# Designing a nanobody against acylphosphatase

The target is an acylphosphatase from Bacteria candidate phyla.

Target sequence: MAMAKARAIVRITGEVQGVGFRNFTVRKARPLGLSGYVQNLRDGSVRAEIEGERDQIEKLLEILKTEGPGQIENLEVIWSDYLDEFTGFGIQM

Starting nanobody, numbered sequentially along the chain: QVQLVESGGGLVQAGDSLRLSCAASGRTSGLYFMAWFRQAPGKEREFVAAINLRLGILYYADSVRGRFTISKDNAKNTVNLRMNSLKSEDTAIYYCAATENGNATGVEDENYYDYWGQGTQVTVSS

Predicted structure:
């Protein structure tokens, strides 16, 4: 069955800040029709909250892992309810 | 064929931790995802956590957010679920599941998985 809209709360660790990772994420998320944000955290990790079609969210995560700049050590996803909270996809400072 | 065997279930008190293991044997080289599901009495089986065995991406249900950790032991062909801060609502039979399908539309859908273990009981008393 096709998956409904979903929300992913994502935490990414590794060498992921200062390497162009947030811009890469925005560039890949927008063509997939995804909304949300990506943000550097003070502990060196990156957080994203992503809404859209579940299979497109999964595709984005695979792209980040295989094609993203830097080096991801861990990528964790919490599936949550779609809230239609975001317009567009961007960097949150 | 792939066989999955869960272990590590038991009776614990609320607030305790428990570690479940799932050993995969047989023709395991084709496996793409492994996951944990659980079924409480009177409820439908629900997704708990999954791991993409190829890429290492970890997935969790919101209900276990921050409490459970899925991991893979590469040396032993085993996937583990560490469960911290257990609550009575975590009481369930926990099932290990696996699939060779890398292009499914969602890892939280039980129909995505081809192989299932027998389940292991976790009971959390208050």
């Amino acid at each position: 069955m096709a998956m409904a809209k979903a929300r992913a709360i994502v935490r990414i660790t590794g060498e992921v800040q200062g390497v162009g990772f947030r811009n890469f994420t925005v560039r890949k998320a927008r063509p997939l029709g995804l909304s949300g944000y990506v943000q550097n955290l003070r502990d060196g990790s990156v957080r994203a909250e992503i809404e859209g079609e579940r299979d497109q969210i999964e595709k984005l995560l695979e792209i980040l892992k295989t094609e993203g700049p830097g080096q991801i050590e861990n990528l964790e996803v919490i599936w949550s309810d779609y809230l239609d909270e975001f317009t567009g996809f961007g960097i949150q400072m | 064929q792939v066989q999955l065997v869960e272990s590590g279930g038991g009776l614990v008190q609320a607030g305790d931790s428990l570690r479940l293991s799932c050993a995969a044997s047989g023709r395991t080289s084709g496996l793409y995802f492994m996951a944990w599901f659980r079924q409480a009495p009177g409820k439908e089986r629900e997704f708990v956590a999954a791991i993409n065995l190829r890429l290492g991406i970890l997935y969790y249900a919101d209900s276990v957010r921050g409490r459970f950790t899925i991991s893979k032991d590469n040396a032993k062909n085993t996937v583990n679920l560490r469960m911290n801060s257990l609550k009575s609502e975590d009481t369930a039979i926990y099932y290990c599941a696996a699939t060779e399908n890398g292009n499914a539309t969602g890892v939280e859908d039980e129909n995505y998985y081809d192989y299932w273990g027998q389940g292991t009981q976790v009971t959390v008393s208050s």

All structures and binding effects here are computed predictions that only experiments could confirm.

## Trial 1: D114->K

What does reversing a charge in the binder's CDR3 loop do?

Result: The replacement is predicted to be helpful. Neither side chain holds a lasting contact with the target, so contacts do not explain the gain. This variant becomes the parent, the design on which further replacements are made.

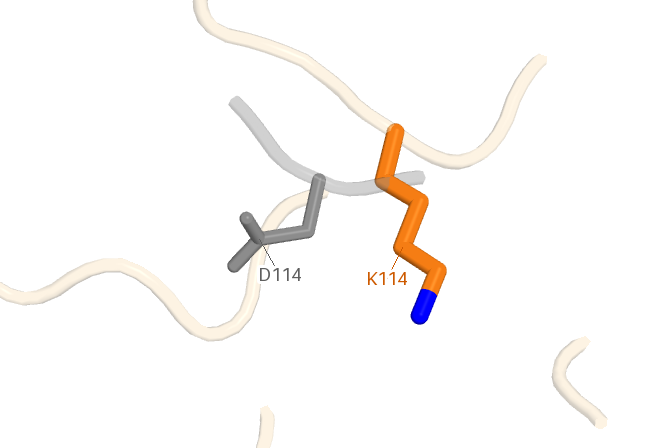
D114->K, with no target residue near enough to draw; close-ups show old side chains in gray, new ones in orange and target residues in blue. In every panel, a dashed line is a polar contact in that particular model; the text follows the consensus of the predictions, so the two can differ.

## Trial 2: I57->L + L58->I

Can two neighboring hydrophobic residues in CDR2 trade places?

Result: The swap is predicted to be very harmful. In the parent, I57 rests against target helix residues L61 and K65, while L58 touches target N74 and E76 and forms backbone hydrogen bonds with target strand residues L75 and V77. The variant has no reliable placement, suggesting that shape matters here as well as hydrophobicity.

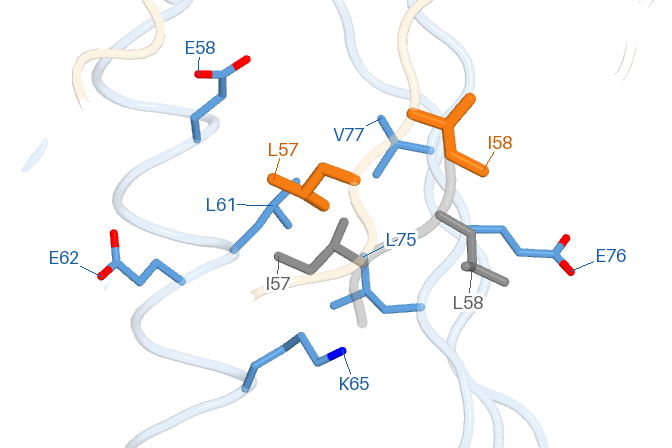
I57->L + L58->I near target L61, K65 and L75 to V77.

## Trial 3: V107->K

How does a lysine fare midway along CDR3?

Result: Predicted binding is greatly reduced. V107 only grazes target R54 and W79, yet the variant cannot be placed with confidence. A long, positive side chain may sit poorly beside that arginine.

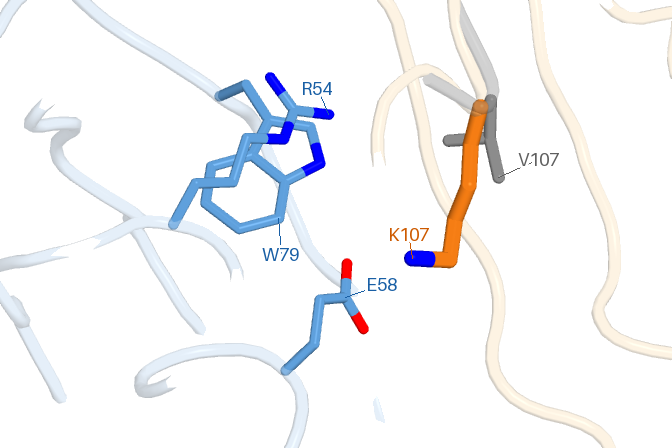
V107->K laid onto the parent's pose, near target R54, E58 and W79.

## Trial 4: E108->D + Y112->V

What happens when two CDR3 side chains shrink?

Result: The pair is predicted to be highly beneficial and becomes the parent. D108 keeps the salt bridge that E108 made to target R54 and adds packing against target R54 and W79, despite lying near the like-charged target E58. Position 112 stays clear of the target.

Binder L55 gains contact with target T66, and I57 with target E62 and L75, while binder Y59 and A104 lose touch with target E58. The shorter acid may seat the binder more snugly, but neither replacement is tested alone.

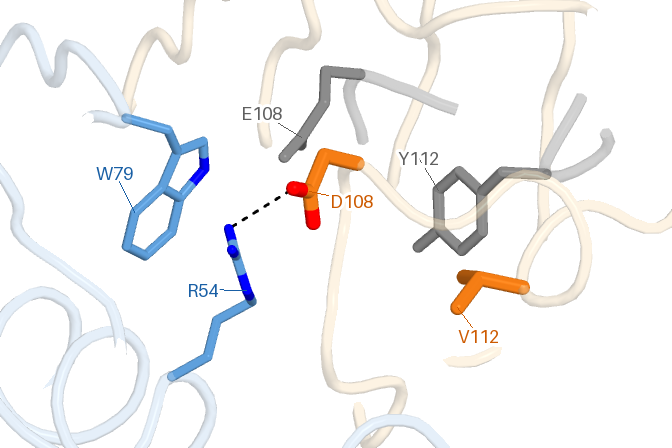
E108->D + Y112->V with target R54 and W79.

## Trial 5: N52->E + L58->V

How does CDR2 respond to an added acid and a shorter hydrophobic residue?

Result: By the model, the variant is much less likely to bind. V58 keeps the strand hydrogen bonds and the contact with target E76, but the pose shifts and binder Y60 loses target E76. Position 52 still brushes target E62, so repulsion between the glutamates may contribute.

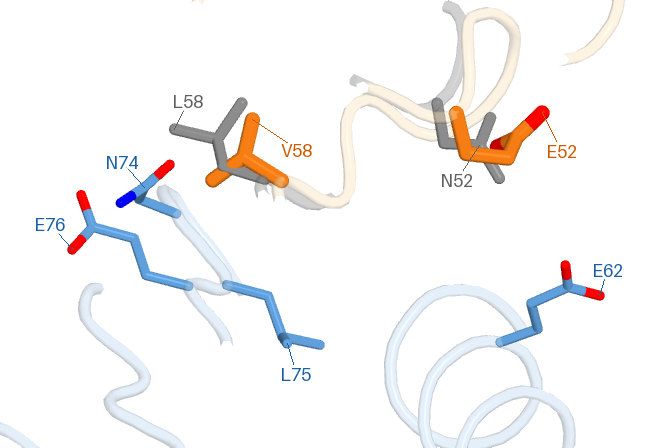
N52->E + L58->V with target E62 and N74 to E76.

## Trial 6: I57->F

What does an aromatic ring do at CDR2 position 57?

Result: It is predicted to be severely damaging. F57 touches the same target residues as I57: L61, E62, K65 and L75. However, binder L55 loses its hydrogen bond to target K65 and its contact with target T66, and binder D62 loses its backbone bond to target W79. The ring probably pushes the surfaces apart.

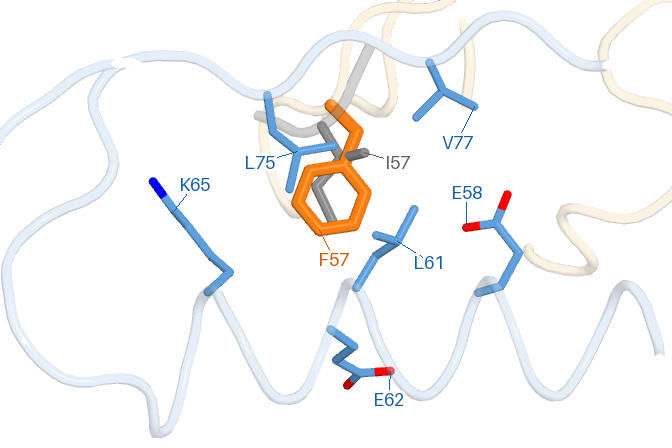
I57->F among target L61, E62, K65 and L75.

## Trial 7: G56->D + L58->N

What comes of two polar replacements in CDR2?

Result: Together they are predicted to be strongly deleterious. The parent's G56 lightly touches target L75, and L58 pairs with the target strand; the variant finds no dependable pose. Asparagine's weak preference for strands could contribute, as could the new charge.

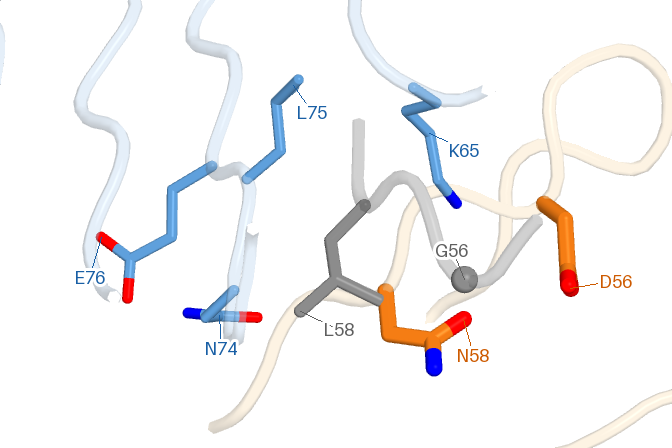
G56->D + L58->N near target K65, L75 and E76.

## Trial 8: G56->A + D108->E

What if CDR2 gains a methyl group and CDR3 regains its glutamate?

Result: Predicted binding is sharply reduced. A56 skims target K65 as well as L75. E108 keeps the salt bridge to target R54 but loses target W79. This fits the idea that the shorter acid packs better, although the alanine may share responsibility.

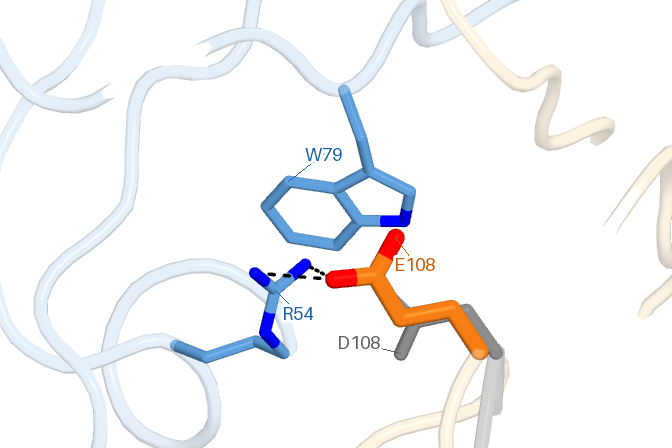
D108->E with target R54 and W79.

## Trial 9: L58->E

How does an acid on its own fare at CDR2 position 58?

Result: The replacement is predicted to be very harmful. The pose shifts, and this position loses its backbone bonds to target L75 and V77 and its contact with target E76. Leucine offers that glutamate a nonpolar surface, whereas another acid would probably repel it.

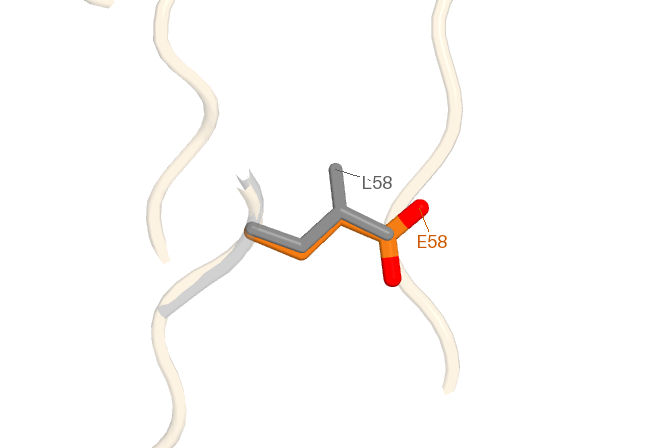
L58->E, with the parent laid onto the new pose and no target residue near enough to draw.

## Trial 10: L58->F + D108->W

What do aromatic residues in both CDR2 and CDR3 bring?

Result: The variant is less likely to bind, by the model. F58 preserves the strand pairing and touches target E76, though binder Y60 no longer does. W108 lies against target R54 and W79 but cannot form the salt bridge, a plausible cost.

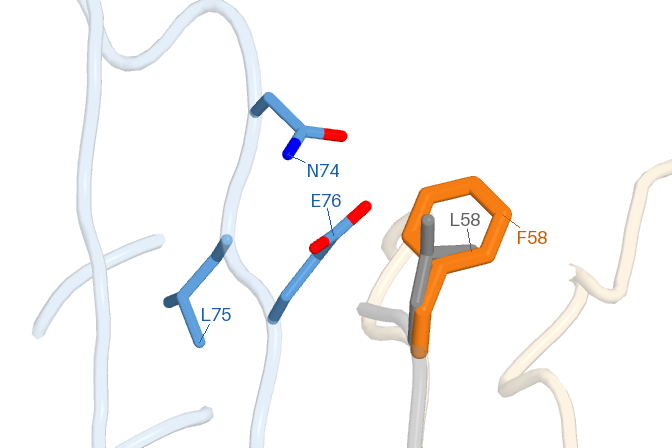
L58->F with target N74, L75 and E76.

## Trial 11: G56->N + D109->L

How does an amide in CDR2 combine with a leucine in CDR3?

Result: The pair is predicted to be advantageous and becomes the parent. N56 grazes target K65 in addition to L75. D109 had no lasting partner, whereas L109 meets target M1. That hydrophobic contact could explain the gain, but the two effects are not separated.

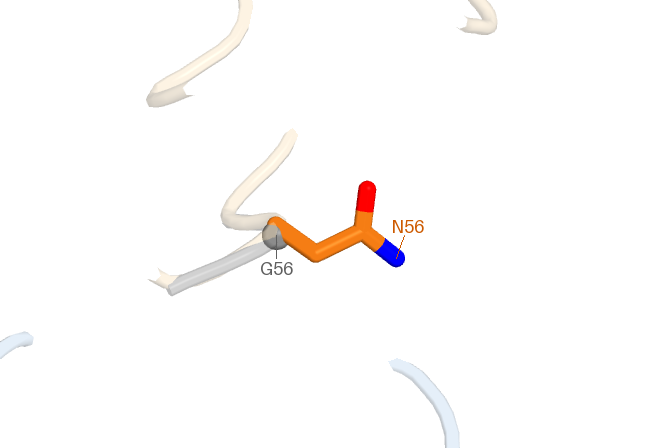
G56->N, with no target residue near enough to draw.

## Trial 12: L55->N + T105->V

What if CDR2 becomes more polar and CDR3 less so?

Result: Predicted binding is greatly reduced, and no convincing pose emerges. In the parent, L55 lies against target E62 and T66 and makes a backbone hydrogen bond to target K65, while T105 touches target D55. Both replacements alter contacts with the target helix.

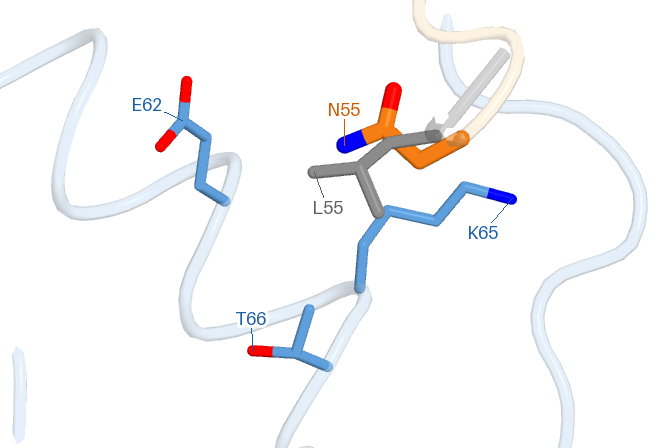
L55->N laid onto the parent's pose, near target E62, K65 and T66.

## Trial 13: L55->N

What does the same asparagine do alone?

Result: It is predicted to be severely damaging even by itself. N55 keeps the backbone bond to target K65 and leans on that residue, but gives up target E62 and T66. Binder I57 also loses target E62. Leucine's nonpolar shape seems to matter for holding this loop against the helix.

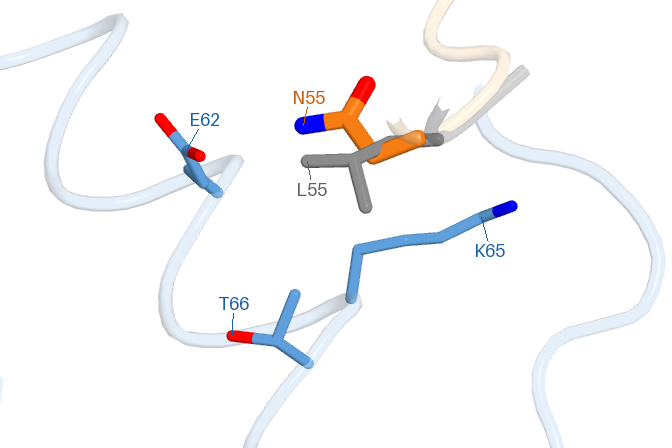
L55->N with target E62, K65 and T66.

## Trial 14: L55->Y + Y59->Q

What follows when CDR2 gains one tyrosine and loses another?

Result: By the model, binding is much less likely. The binder takes a different pose, with Y55 making none of leucine's helix contacts. Y59 lay against target V77 and W79, whereas Q59 touches target S80 instead. Glutamine probably covers that hydrophobic patch poorly, though either replacement could cause the move.

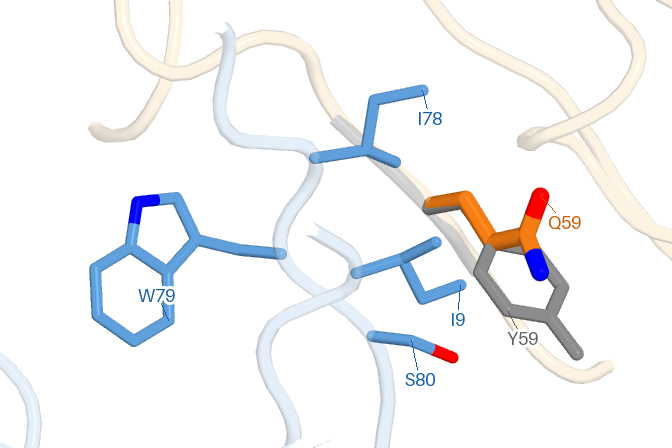
Y59->Q near target I78, W79 and S80, with the parent laid onto the new pose.

## Trial 15: I57->V + D108->G

What is the effect of trimming a side chain in each of CDR2 and CDR3?

Result: The pair is predicted to be strongly deleterious. V57 retains target K65 but loses target L61, E62 and L75. G108 gives up the salt bridge to target R54 and the contact with target W79. Both sites appear underfilled.

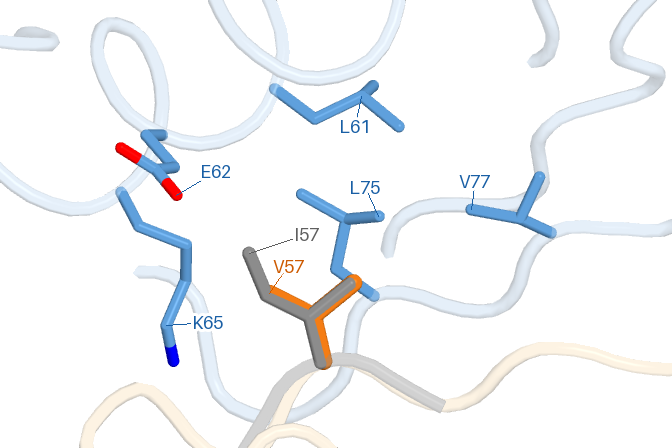
I57->V with target L61, E62, K65 and L75.

## Trial 16: L55->W + I57->V

What if one CDR2 residue grows while another shrinks?

Result: The combination is predicted to be very harmful. W55 adds a hydrogen bond to target E62, keeps the backbone bond to target K65, and touches target K65 and T66. Yet V57 loses target L61 and E62, and binder Y60 loses target E76. The new bond apparently cannot offset poorer packing.

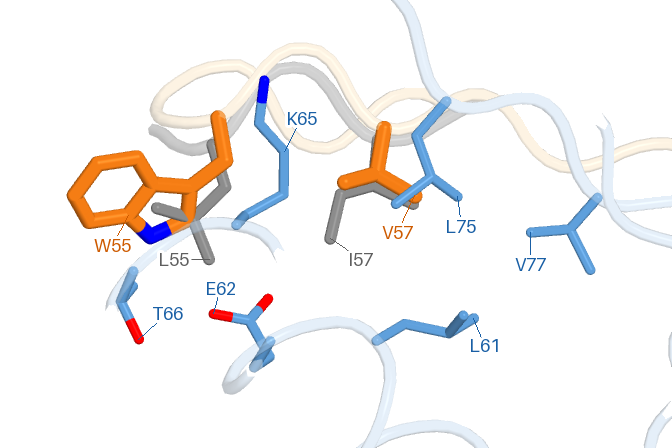
L55->W + I57->V with target L61, E62, K65 and T66.

## Trial 17: N52->R + G106->I

How do an arginine in CDR2 and an isoleucine in CDR3 fare?

Result: Predicted binding is much reduced, with no trustworthy pose. In the parent, N52 brushes target E62 and the G106 backbone donates a hydrogen bond to target E58. Arginine might complement the acid, but either larger side chain could crowd the interface.

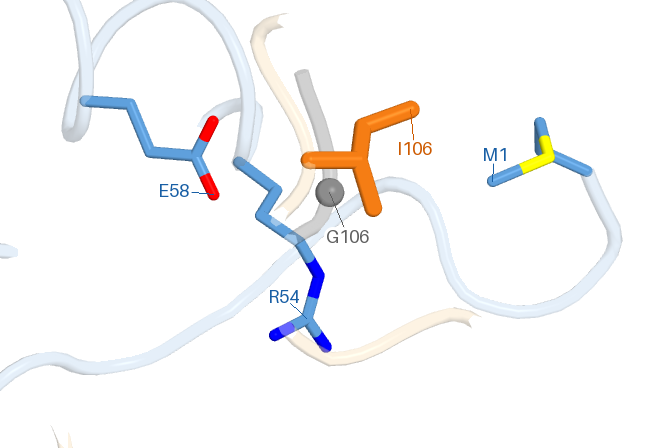
G106->I laid onto the parent's pose, near target M1, R54 and E58.

## Trial 18: Y59->A + D108->N

What happens without a ring in CDR2 and a charge in CDR3?

Result: The pair is predicted to be highly damaging, and the model cannot settle on a pose. Alanine lacks the ring that covers target V77 and W79, and asparagine cannot form the salt bridge to target R54. Either loss could be responsible.

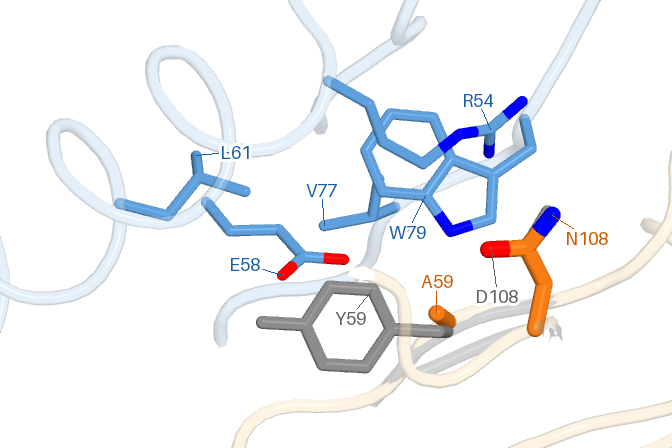
Y59->A + D108->N laid onto the parent's pose, near target R54, V77 and W79.

## Trial 19: Y59->W + V107->L

What do larger, chemically similar residues do in CDR2 and CDR3?

Result: The variant is less likely to bind, by the model. W59 keeps target V77 and W79 and reaches target E58 and L61, while L107 keeps valine's backbone bond to target E58. Binder L55 gains packing against target K65, but I57 loses target L61 and Y60 loses target E76. The larger ring may displace its neighbors.

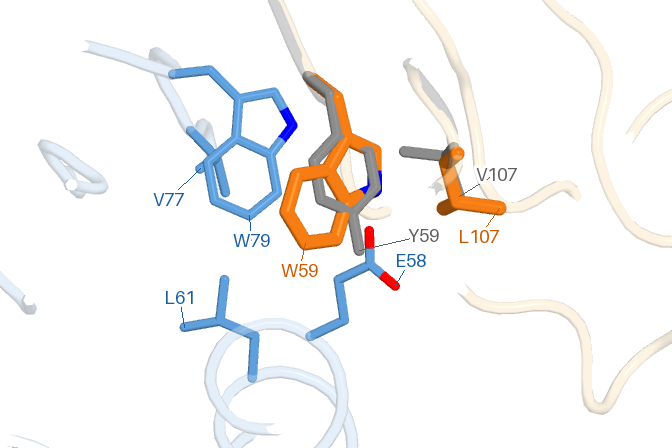
Y59->W + V107->L with target E58, L61, V77 and W79.

## The resulting design

The best design comes from trial 11 and carries G56->N + E108->D + D109->L + Y112->V + D114->K. Its interface is modeled with confidence, and its predicted binding is greatly improved over the start.

Final sequence: QVQLVESGGGLVQAGDSLRLSCAASGRTSGLYFMAWFRQAPGKEREFVAAINLRLNILYYADSVRGRFTISKDNAKNTVNLRMNSLKSEDTAIYYCAATENGNATGVDLENVYKYWGQGTQVTVSS

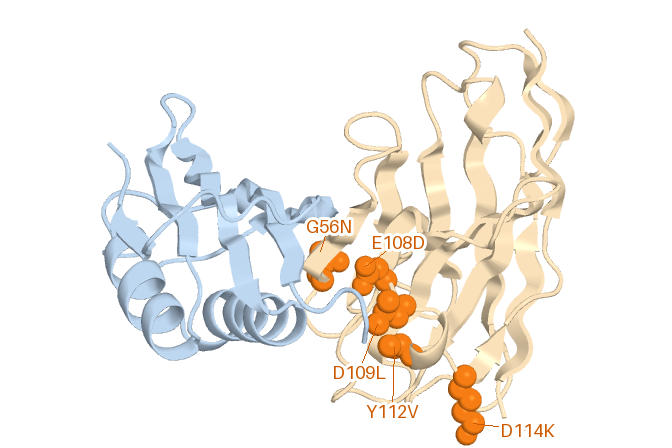
The whole final complex, with the target pale blue, the binder pale orange and side chains that differ from the start as orange spheres.

## What this target wants from a binder

The predictions favor a binder that pairs with the target's strand and fits closely against its helix. Binder L58, Y60 and D62 make backbone bonds to target L75, V77 and W79. Binder Y60, D62 and R65, all unvaried framework residues, also contact target I78.

In CDR2, the model prefers hydrophobic side chains of particular shapes: L55 against target E62 and T66, I57 between target L61 and L75, L58 beside target E76, and Y59 over target V77 and W79.

In CDR3, it favors a short acid at 108 to meet target R54 and W79, with the G106 and V107 backbones bonding to target E58. L109 beside target M1 and N56 in CDR2 are supported only as a pair. K114 is predicted to help without any lasting contact.

The predictions argue against asparagine at binder position 55, phenylalanine at 57, glutamate at 58 and lysine at 107, each very harmful alone. Removing the charge at 108 or resizing other CDR2 anchors also looks unfavorable, though that evidence comes from paired replacements.